Q: A phenylalanine juts from a helix at this site, among methionines and basic side chains. Whose surface is it?

A: It belongs to a Mov34/MPN/PAD-1 protein from Planctomycetia, here paired with a 63-residue minibinder. Every structure and every verdict on binding is a prediction from a modeled interface, and none is a measurement.

Q: The target's sequence is: MPPFRLVIPRPVFEEMLSHARADRPNECCGLLAGVVEANVGRVRKLHRLVNELASPVAFRSESRSLFAAMKAMRQAGTDVLAVYHSHPLSDPIPSRHDLAQNYSERVVNLIVGLVPEPPDVRAWWLNGTGYSAAEWRVEAVNPA

The starting binder is: MSISAEERERLRRFARLFVEIGNPRLDLDGLREKLAGISREEFDEEALEFFLEELERFAREAQ

Backbone model:
């Protein structure tokens, strides 16, 4: 499947940051669900997941929260466009753990870096041994 | 048998994601118990069985 450009509504982007801040000092994780049309992935909803590791340097999604998200997406007719997690203590660059354990080639991987304020958010395509930048943007409020 | 090819592919994508970002040593029996109370209005039995079959397959492949 060819890559898509990820478009995130501002309220969803702000909710992602809120989730990441709330879970500090641990990594948070979640899903951005939506649809792909004409090589654009438009996010419609965020699903918070539970990081069962309770760790500042790693995450693993707890099965009940992941299944609840899947059920909601099936009912809405949406797919996962992105998986996000936070880096409370490091740059928003995929870690060795991210590449080995928390990897999917079919979705964008967003990392919320919490070291700076405001958070440094980066998006990546992962391919098992490496990563490349994914195209993404936040939908701006249209100025009057 | 009534779920479409498109729905099967969506469920397969979900199952793969479960394994990739969830627990690679997924507790399938525990998951079945958690899912036992799911309303059929929210998740039909055919789709659930297909999802669990794919989930088991991906979990074995990840070992």
């Amino acid at each position: 499947m060819p890559p898509f450009r990820l478009v995130i509504p501002r309220p969803v982007f702000e909710e992602m940051l809120s989730h990441a801040r709330a879970d500090r000092p641990n990594e948070c994780c979640g899903l951005l669900a939506g649809v792909v049309e004409a090589n654009v992935g438009r996010v419609r909803k965020l699903h918070r997941l539970v990081n069962e590791l309770a760790s500042p340097v790693a995450f693993r999604s707890e099965s009940r929260s992941l299944f609840a998200a899947m059920k909601a997406m099936r009912q809405a007719g949406t797919d996962v466009l992105a998986v996000y997690h936070s880096h409370p203590l490091s740059d928003p660059i995929p870690s060795r753990h991210d590449l080995a354990q928390n990897y999917s080639e079919r979705v964008v991987n967003l990392i919320v870096g919490l070291v700076p304020e405001p958070p440094d958010v980066r998006a990546w395509w992962l391919n098992g041994t490496g990563y490349s930048a994914a195209e993404w943007r936040v939908e701006a409020v249209n100025p009057a | 048998m009534s779920i479409s090819a498109e729905e099967r592919e969506r469920l397969r994508r979900f199952a793969r994601l479960f394994v990739e970002i969830g627990n690679p040593r997924l507790d399938l029996d525990g998951l079945r118990e958690k899912l036992a109370g799911i309303s059929r209005e929210e998740f039909d039995e055919e789709a659930l069985e297909f999802f669990l079959e794919e989930l088991e397959r991906f979990a074995r492949e990840a070992q």

How do they meet?

A: That phenylalanine is the target's F67, surrounded by the binder's F18, L35, I38, F43, L48 and F51. The binder's first helix crosses the target's L66, M70 and M73 and forms salt bridges with its R74 and D79. All edits are to the binder, and each variant is built on the running best and compared with it.

Q: What do N23T, in a loop, and K34E and E42Q, in the second helix, do?

A: The variant ranks about level with the start. T23 only grazes the target's R60, where asparagine packs, while E34 settles against its R64. Q42 trades a salt bridge with the target's K71 for a hydrogen bond, so a charge there seems dispensable.

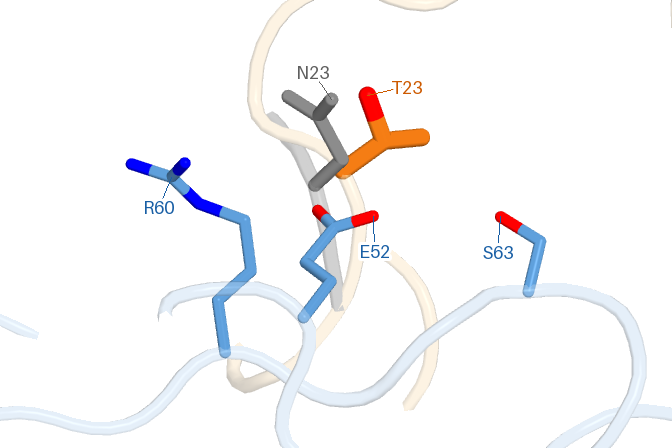
N23T near the target's E52, R60 and S63, with the old side chain gray, the new one orange and target residues blue. These views use one predicted model apiece and draw its polar contacts as dashes; some don't hold up in repeat predictions, and the text doesn't count them.

Q: And R10H and E20A, in the first helix, with E42D?

A: Again the ranking hardly moves. H10 rests on the target's D79 without arginine's salt bridge, and A20 gives up the hydrogen bond to its S104. D42 keeps the pairing with K71. The contacts do not explain why these losses cost so little.

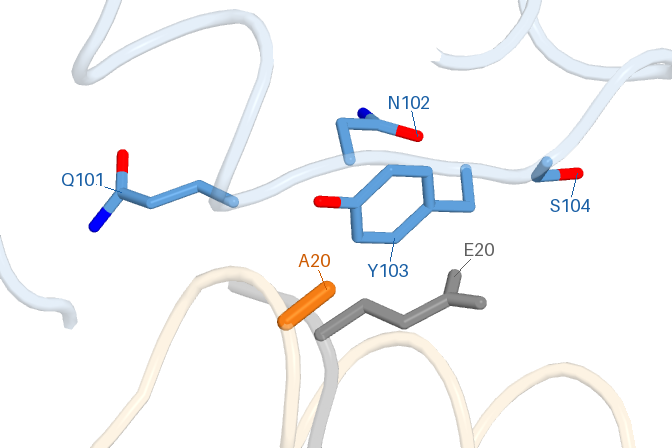
E20A beside the target's Q101, N102, Y103 and S104.

Q: What about F14Y and L17H, in the first helix, plus D44N in a loop?

A: That combination ranks worse, and its placement on the target is uncertain. In the start, F14 lies on the target's M70, M73 and R74, L17 on its L31 and V80, and D44 pairs with R74. A polar histidine may suit leucine's greasy spot poorly, but any of the edits could contribute.

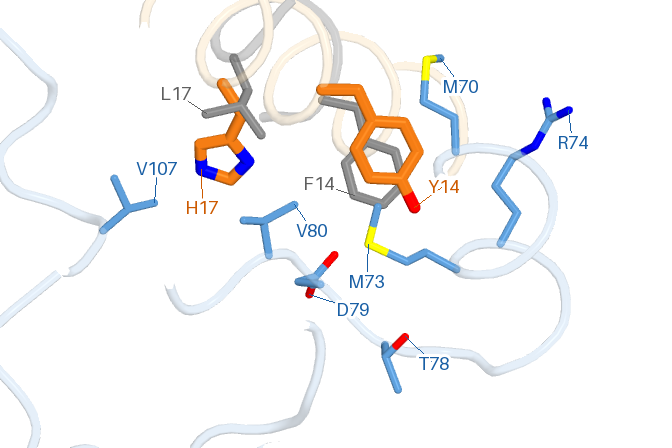
F14Y and L17H among the target's M70, M73, R74, V80 and nearby residues.

Q: Suppose L17S comes with G22S, in the loop after that helix?

A: The calculation disfavors it and finds no reliable binding mode. G22 only skims the target's R60 and S61, whereas serine at 17 removes much of the side chain covering its L31 and V80. Lost hydrophobic packing is the likelier cause.

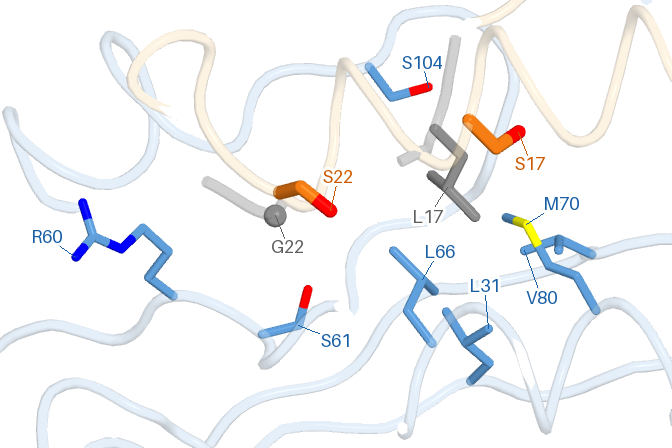
L17S and G22S with the target's L31, R60, S61 and V80.

Q: How do F14I and N23W fare?

A: They score on a par with the start. The binder shifts: I14 keeps the target's M70 and M73 but leaves R74, and W23 lies on its L66 instead of R60. The binder's L11 picks up M70, while its E42 loses the salt bridge to K71. Position 14 apparently does not require a ring.

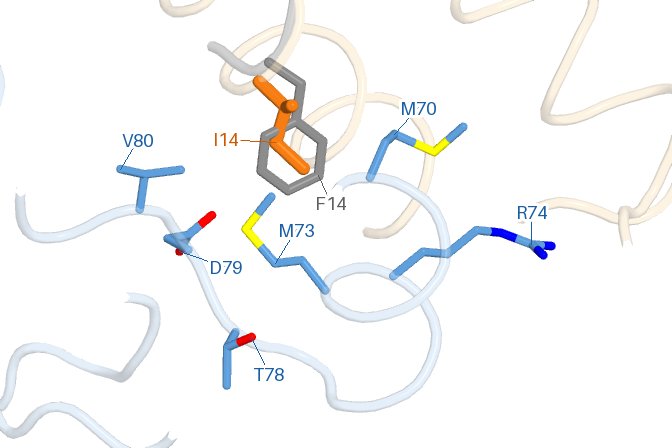
F14I against the target's M70, M73 and R74.

Q: What happens with E7L and F18L, in the first helix, and L26F in the following loop?

A: A far weaker binder is expected, with no dependable fit to the target. E7L removes a salt bridge to the target's R74, F18L removes the ring spanning its L66, F67 and M70, and L26F adds bulk near its S63. The central ring is a plausible culprit, though it is not isolated.

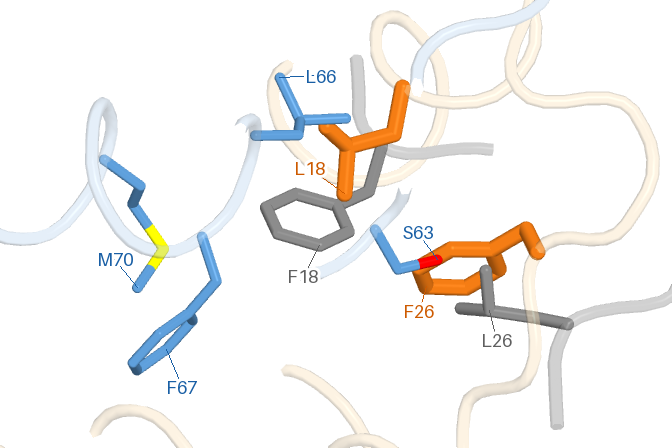
F18L and L26F, laid onto the earlier design's pose, by the target's S63, L66, F67 and M70.

Q: And E20D together with the loop edit F43E?

A: The calculation has no real preference. The shorter D20 loses the hydrogen bond to the target's S104. E43 abandons phenylalanine's packing on its F67, M70 and K71 and only brushes R74. Despite its broad contact, the binder's F43 seems replaceable.

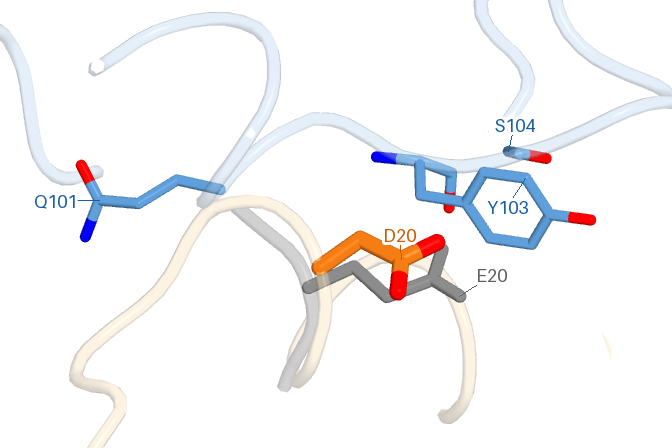
E20D near the target's Q101, Y103 and S104.

Q: What comes of E7D with G22S?

A: This variant ranks better and becomes the running best, carrying both edits forward. D7 keeps the salt bridge to the target's R74 on a shorter side chain, and S22 adds a faint touch on its L66. Such small changes do not clearly explain the gain. They do suggest that L17S was the trouble in the earlier serine pair.

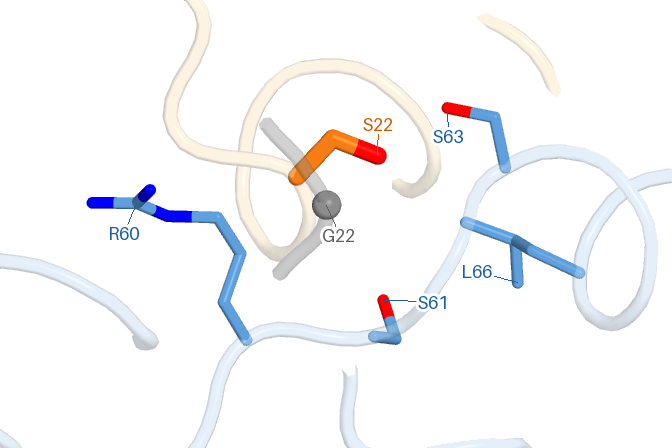
G22S beside the target's R60, S61, S63 and L66.

Q: How about E20Q and I21V, at the end of the first helix?

A: They score below the running best. Q20 hydrogen-bonds to the target's N102 and N109 instead of S104. V21 keeps isoleucine's contacts with the target's L66 and V83 and adds packing on F59 and S61. Nothing there accounts for the drop; extra contacts need not mean a better design.

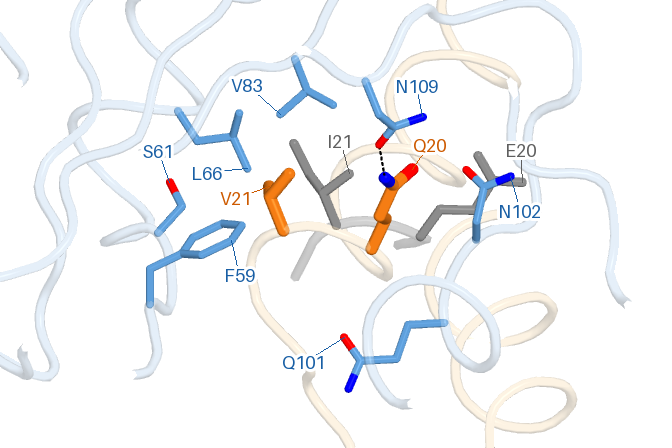
I21V and E20Q with the target's F59, S61, L66, V83, N102 and N109.

Q: What if E20D is paired with F43W?

A: The result is roughly a tie. D20 leaves the target's S104 for Y103, and W43 covers the same F67, K71 and R74 as phenylalanine. The larger ring seems to find nothing new to hold.

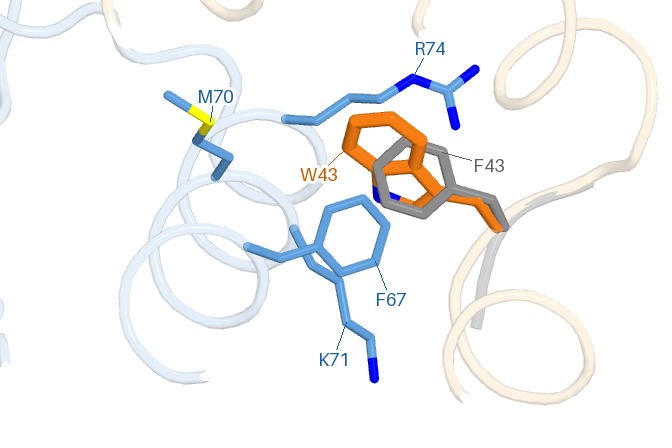
F43W over the target's F67, M70, K71 and R74.

Q: And D7V with R10H?

A: This pair is disfavored. V7 cannot form a salt bridge with the target's R74, and the binder's D44 loses its own. In the running best, R10 pairs with the target's D79 and hydrogen-bonds to the backbone of G77 and T78, while H10 hardly reaches that loop. R10H was tolerated earlier, so the combined losses may be what matters.

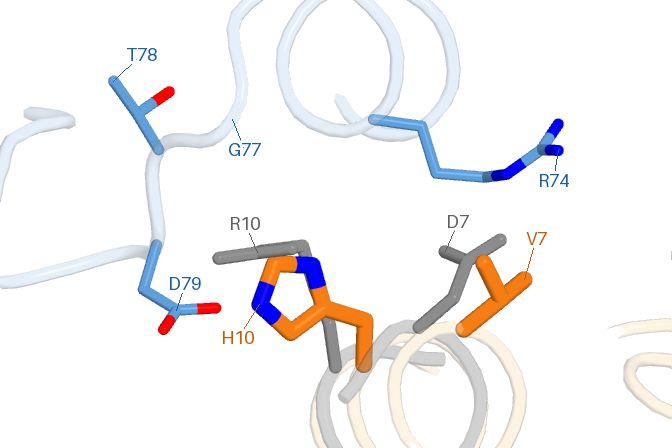
R10H and D7V near the target's R74, G77, T78 and D79.

Q: Where do R10T and N23S land?

A: They rank worse than the running best. T10 has no lasting contact with the target, and S23's new packing on the target's R60 does not make up for the loss. Arginine's length and charge probably let it reach both D79 and the neighboring backbone.

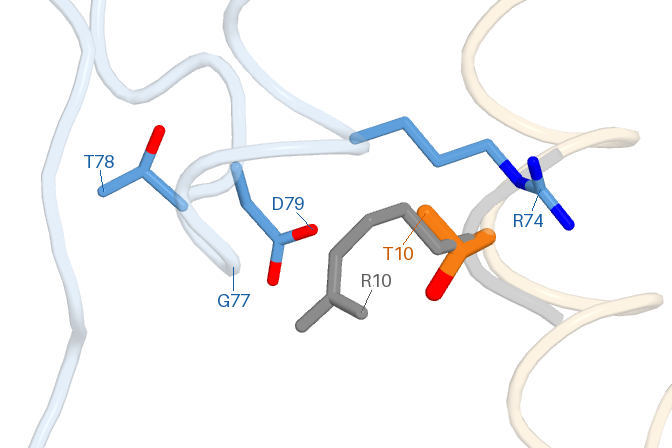
R10T facing the target's R74, G77, T78 and D79.

Q: What about R10M with E42I?

A: The prediction is for weaker binding. M10 lies against the target's R74 but lacks arginine's salt bridge and hydrogen bonds, so length alone seems insufficient. I42 adds the target's F67 to the K71 that glutamate already touches, without rescuing the variant.

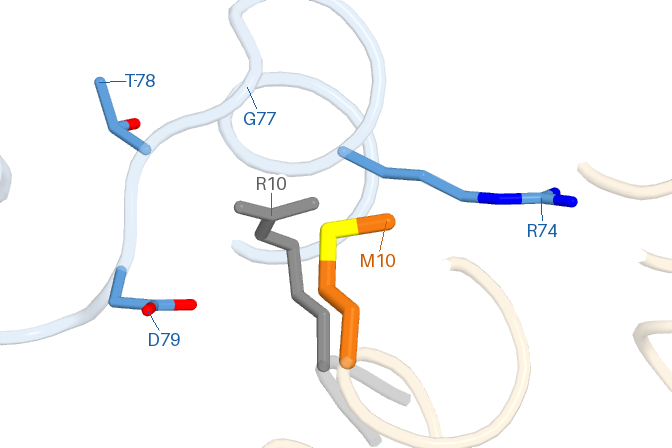
R10M beside the target's R74, G77, T78 and D79.

Q: How do F14Y, F18Y and K34M do?

A: Together they score below the running best. Y14 adds hydrogen bonds to the target's backbone at R74 and T78, and M34 packs on its S63 and R64. Y18 hydrogen-bonds to S63 but loses F67, and the binder's R10 lets go of T78. The new bonds may not repay the lost ring contact.

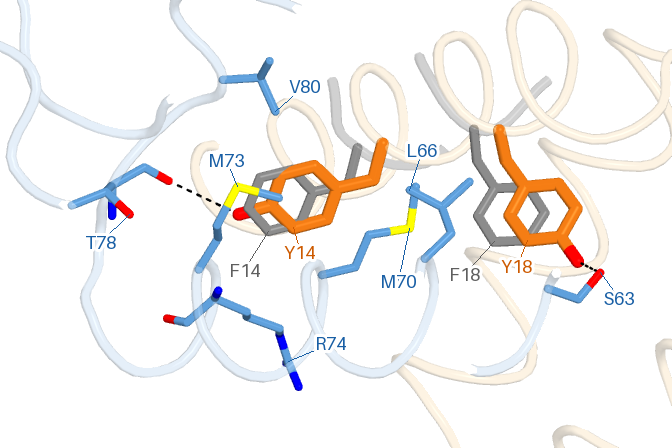
F14Y and F18Y among the target's S63, L66, M70, M73, R74 and T78.

Q: And F18W and E20R, with A47P in the third helix?

A: This variant also ranks worse. W18 keeps the target's F67 but loses M70, R20 swaps the S104 hydrogen bond for packing on Y103, and P47 leans on R74. Phenylalanine may fit position 18 best, although a proline in a helix could carry its own cost.

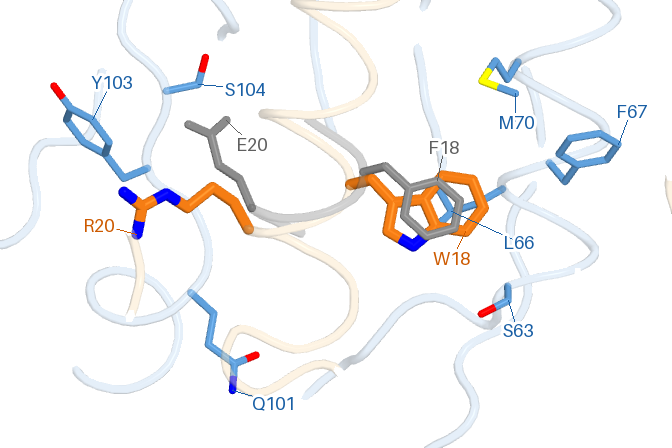
F18W and E20R with the target's L66, F67, M70, Y103 and S104.

Q: What do S39A and E42F do in the second helix?

A: The calculation favors them, and both enter the running best. A39 packs on the target's F67, where serine has no stable contact. Glutamate at 42 packs only on K71, but F42 spreads over the target's R64, F67, A68 and K71, and the binder's E41 gains a salt bridge to R64. Enclosing the exposed F67 more fully probably helps, though the credit cannot be divided.

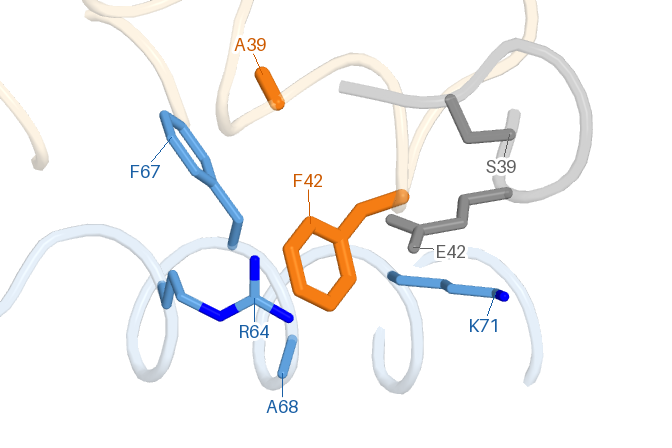
E42F and S39A around the target's R64, F67, A68 and K71.

Q: What follows from R10H, R16M and F43Y?

A: The variant ranks far worse, and the binder shifts on the target. H10 moves to the target's M70 and R74, forfeiting arginine's hold on G77, T78 and D79. Y43 keeps F67 but loses M70 and R74. M16 removes a positive charge from beside the target's R106, along with the packing there. Losing the anchor at 10 may contribute to the slide.

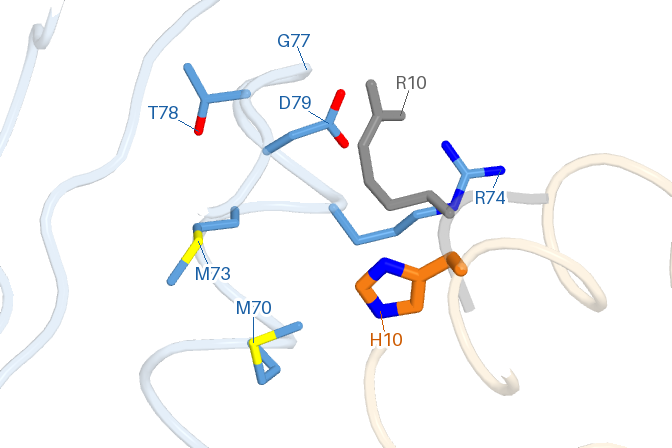
R10H among the target's M70, M73, R74, G77, T78 and D79.

Q: And D7T with F14L?

A: They score far below the running best. T7 loses the salt bridge to the target's R74, and L14 keeps M70 but not M73. Both edits loosen the first helix's hold on the same stretch, though that only partly explains so large a fall.

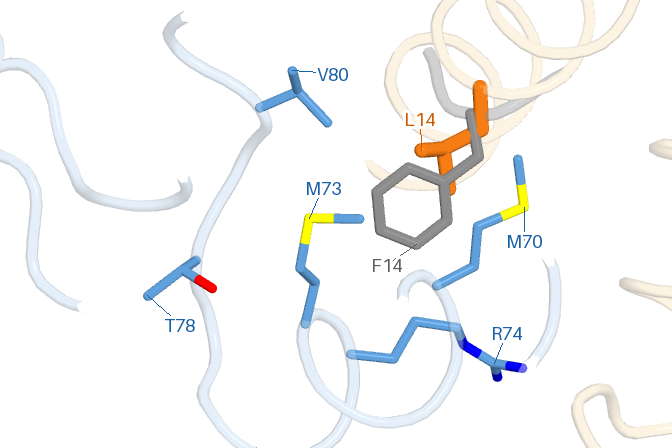
F14L by the target's M70, M73 and R74.

Q: What about E6R and F14Q, in the first helix, with L35I in the second?

A: A stronger binder is expected, and all three edits join the running best. Q14 gives up the target's M73 but still packs on M70, and it hydrogen-bonds to the M70 backbone and to R74. I35 packs on F67, which leucine only grazes by this stage. Position 6 makes no sustained contact either way. The binder's D7 loses its salt bridge and its F18 loses the target's S63 and M70, so the new contacts plausibly compensate.

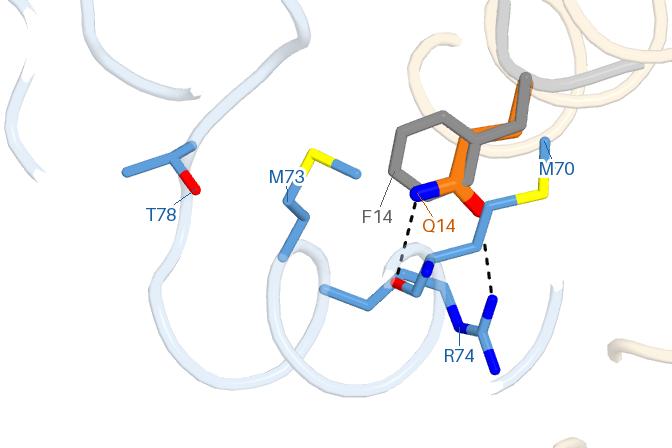
F14Q with the target's M70, M73, R74 and T78.

Q: Which design is best overall?

A: That last variant, which ranks far better than the start and has a confidently predicted interface. It carries E6R, E7D, F14Q, G22S, L35I, S39A and E42F.

Its sequence is: MSISARDRERLRRQARLFVEISNPRLDLDGLREKIAGIAREFFDEEALEFFLEELERFAREAQ

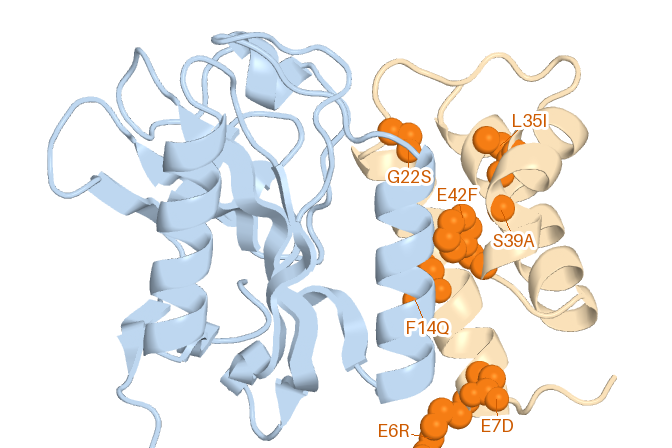
The final complex, with the target pale blue, the binder pale orange and side chains that differ from the start as orange spheres.

Q: So what does this target want from a binder?

A: The predictions favor a hydrophobic cup around the target's F67, built from the binder's F18, I35, I38, F51, a small A39 and an aromatic F42. Along the first helix, they favor arginine at 10 for the target's D79 and nearby backbone, leucine at 17 for its V80, and isoleucine at 21 for its L66. At 14, the best design has a glutamine that both packs and hydrogen-bonds around the target's M70 and R74. Positions 20, 23 and 43 accept some variety.

The predictions argue against polar residues at 17, replacing F18, tyrosine or leucine at 14, and, in most variants, giving up R10. Variants without an acid at 7 also fare worse, even though its salt bridge is absent from the best design. Since the edits come in groups, these preferences are inferences.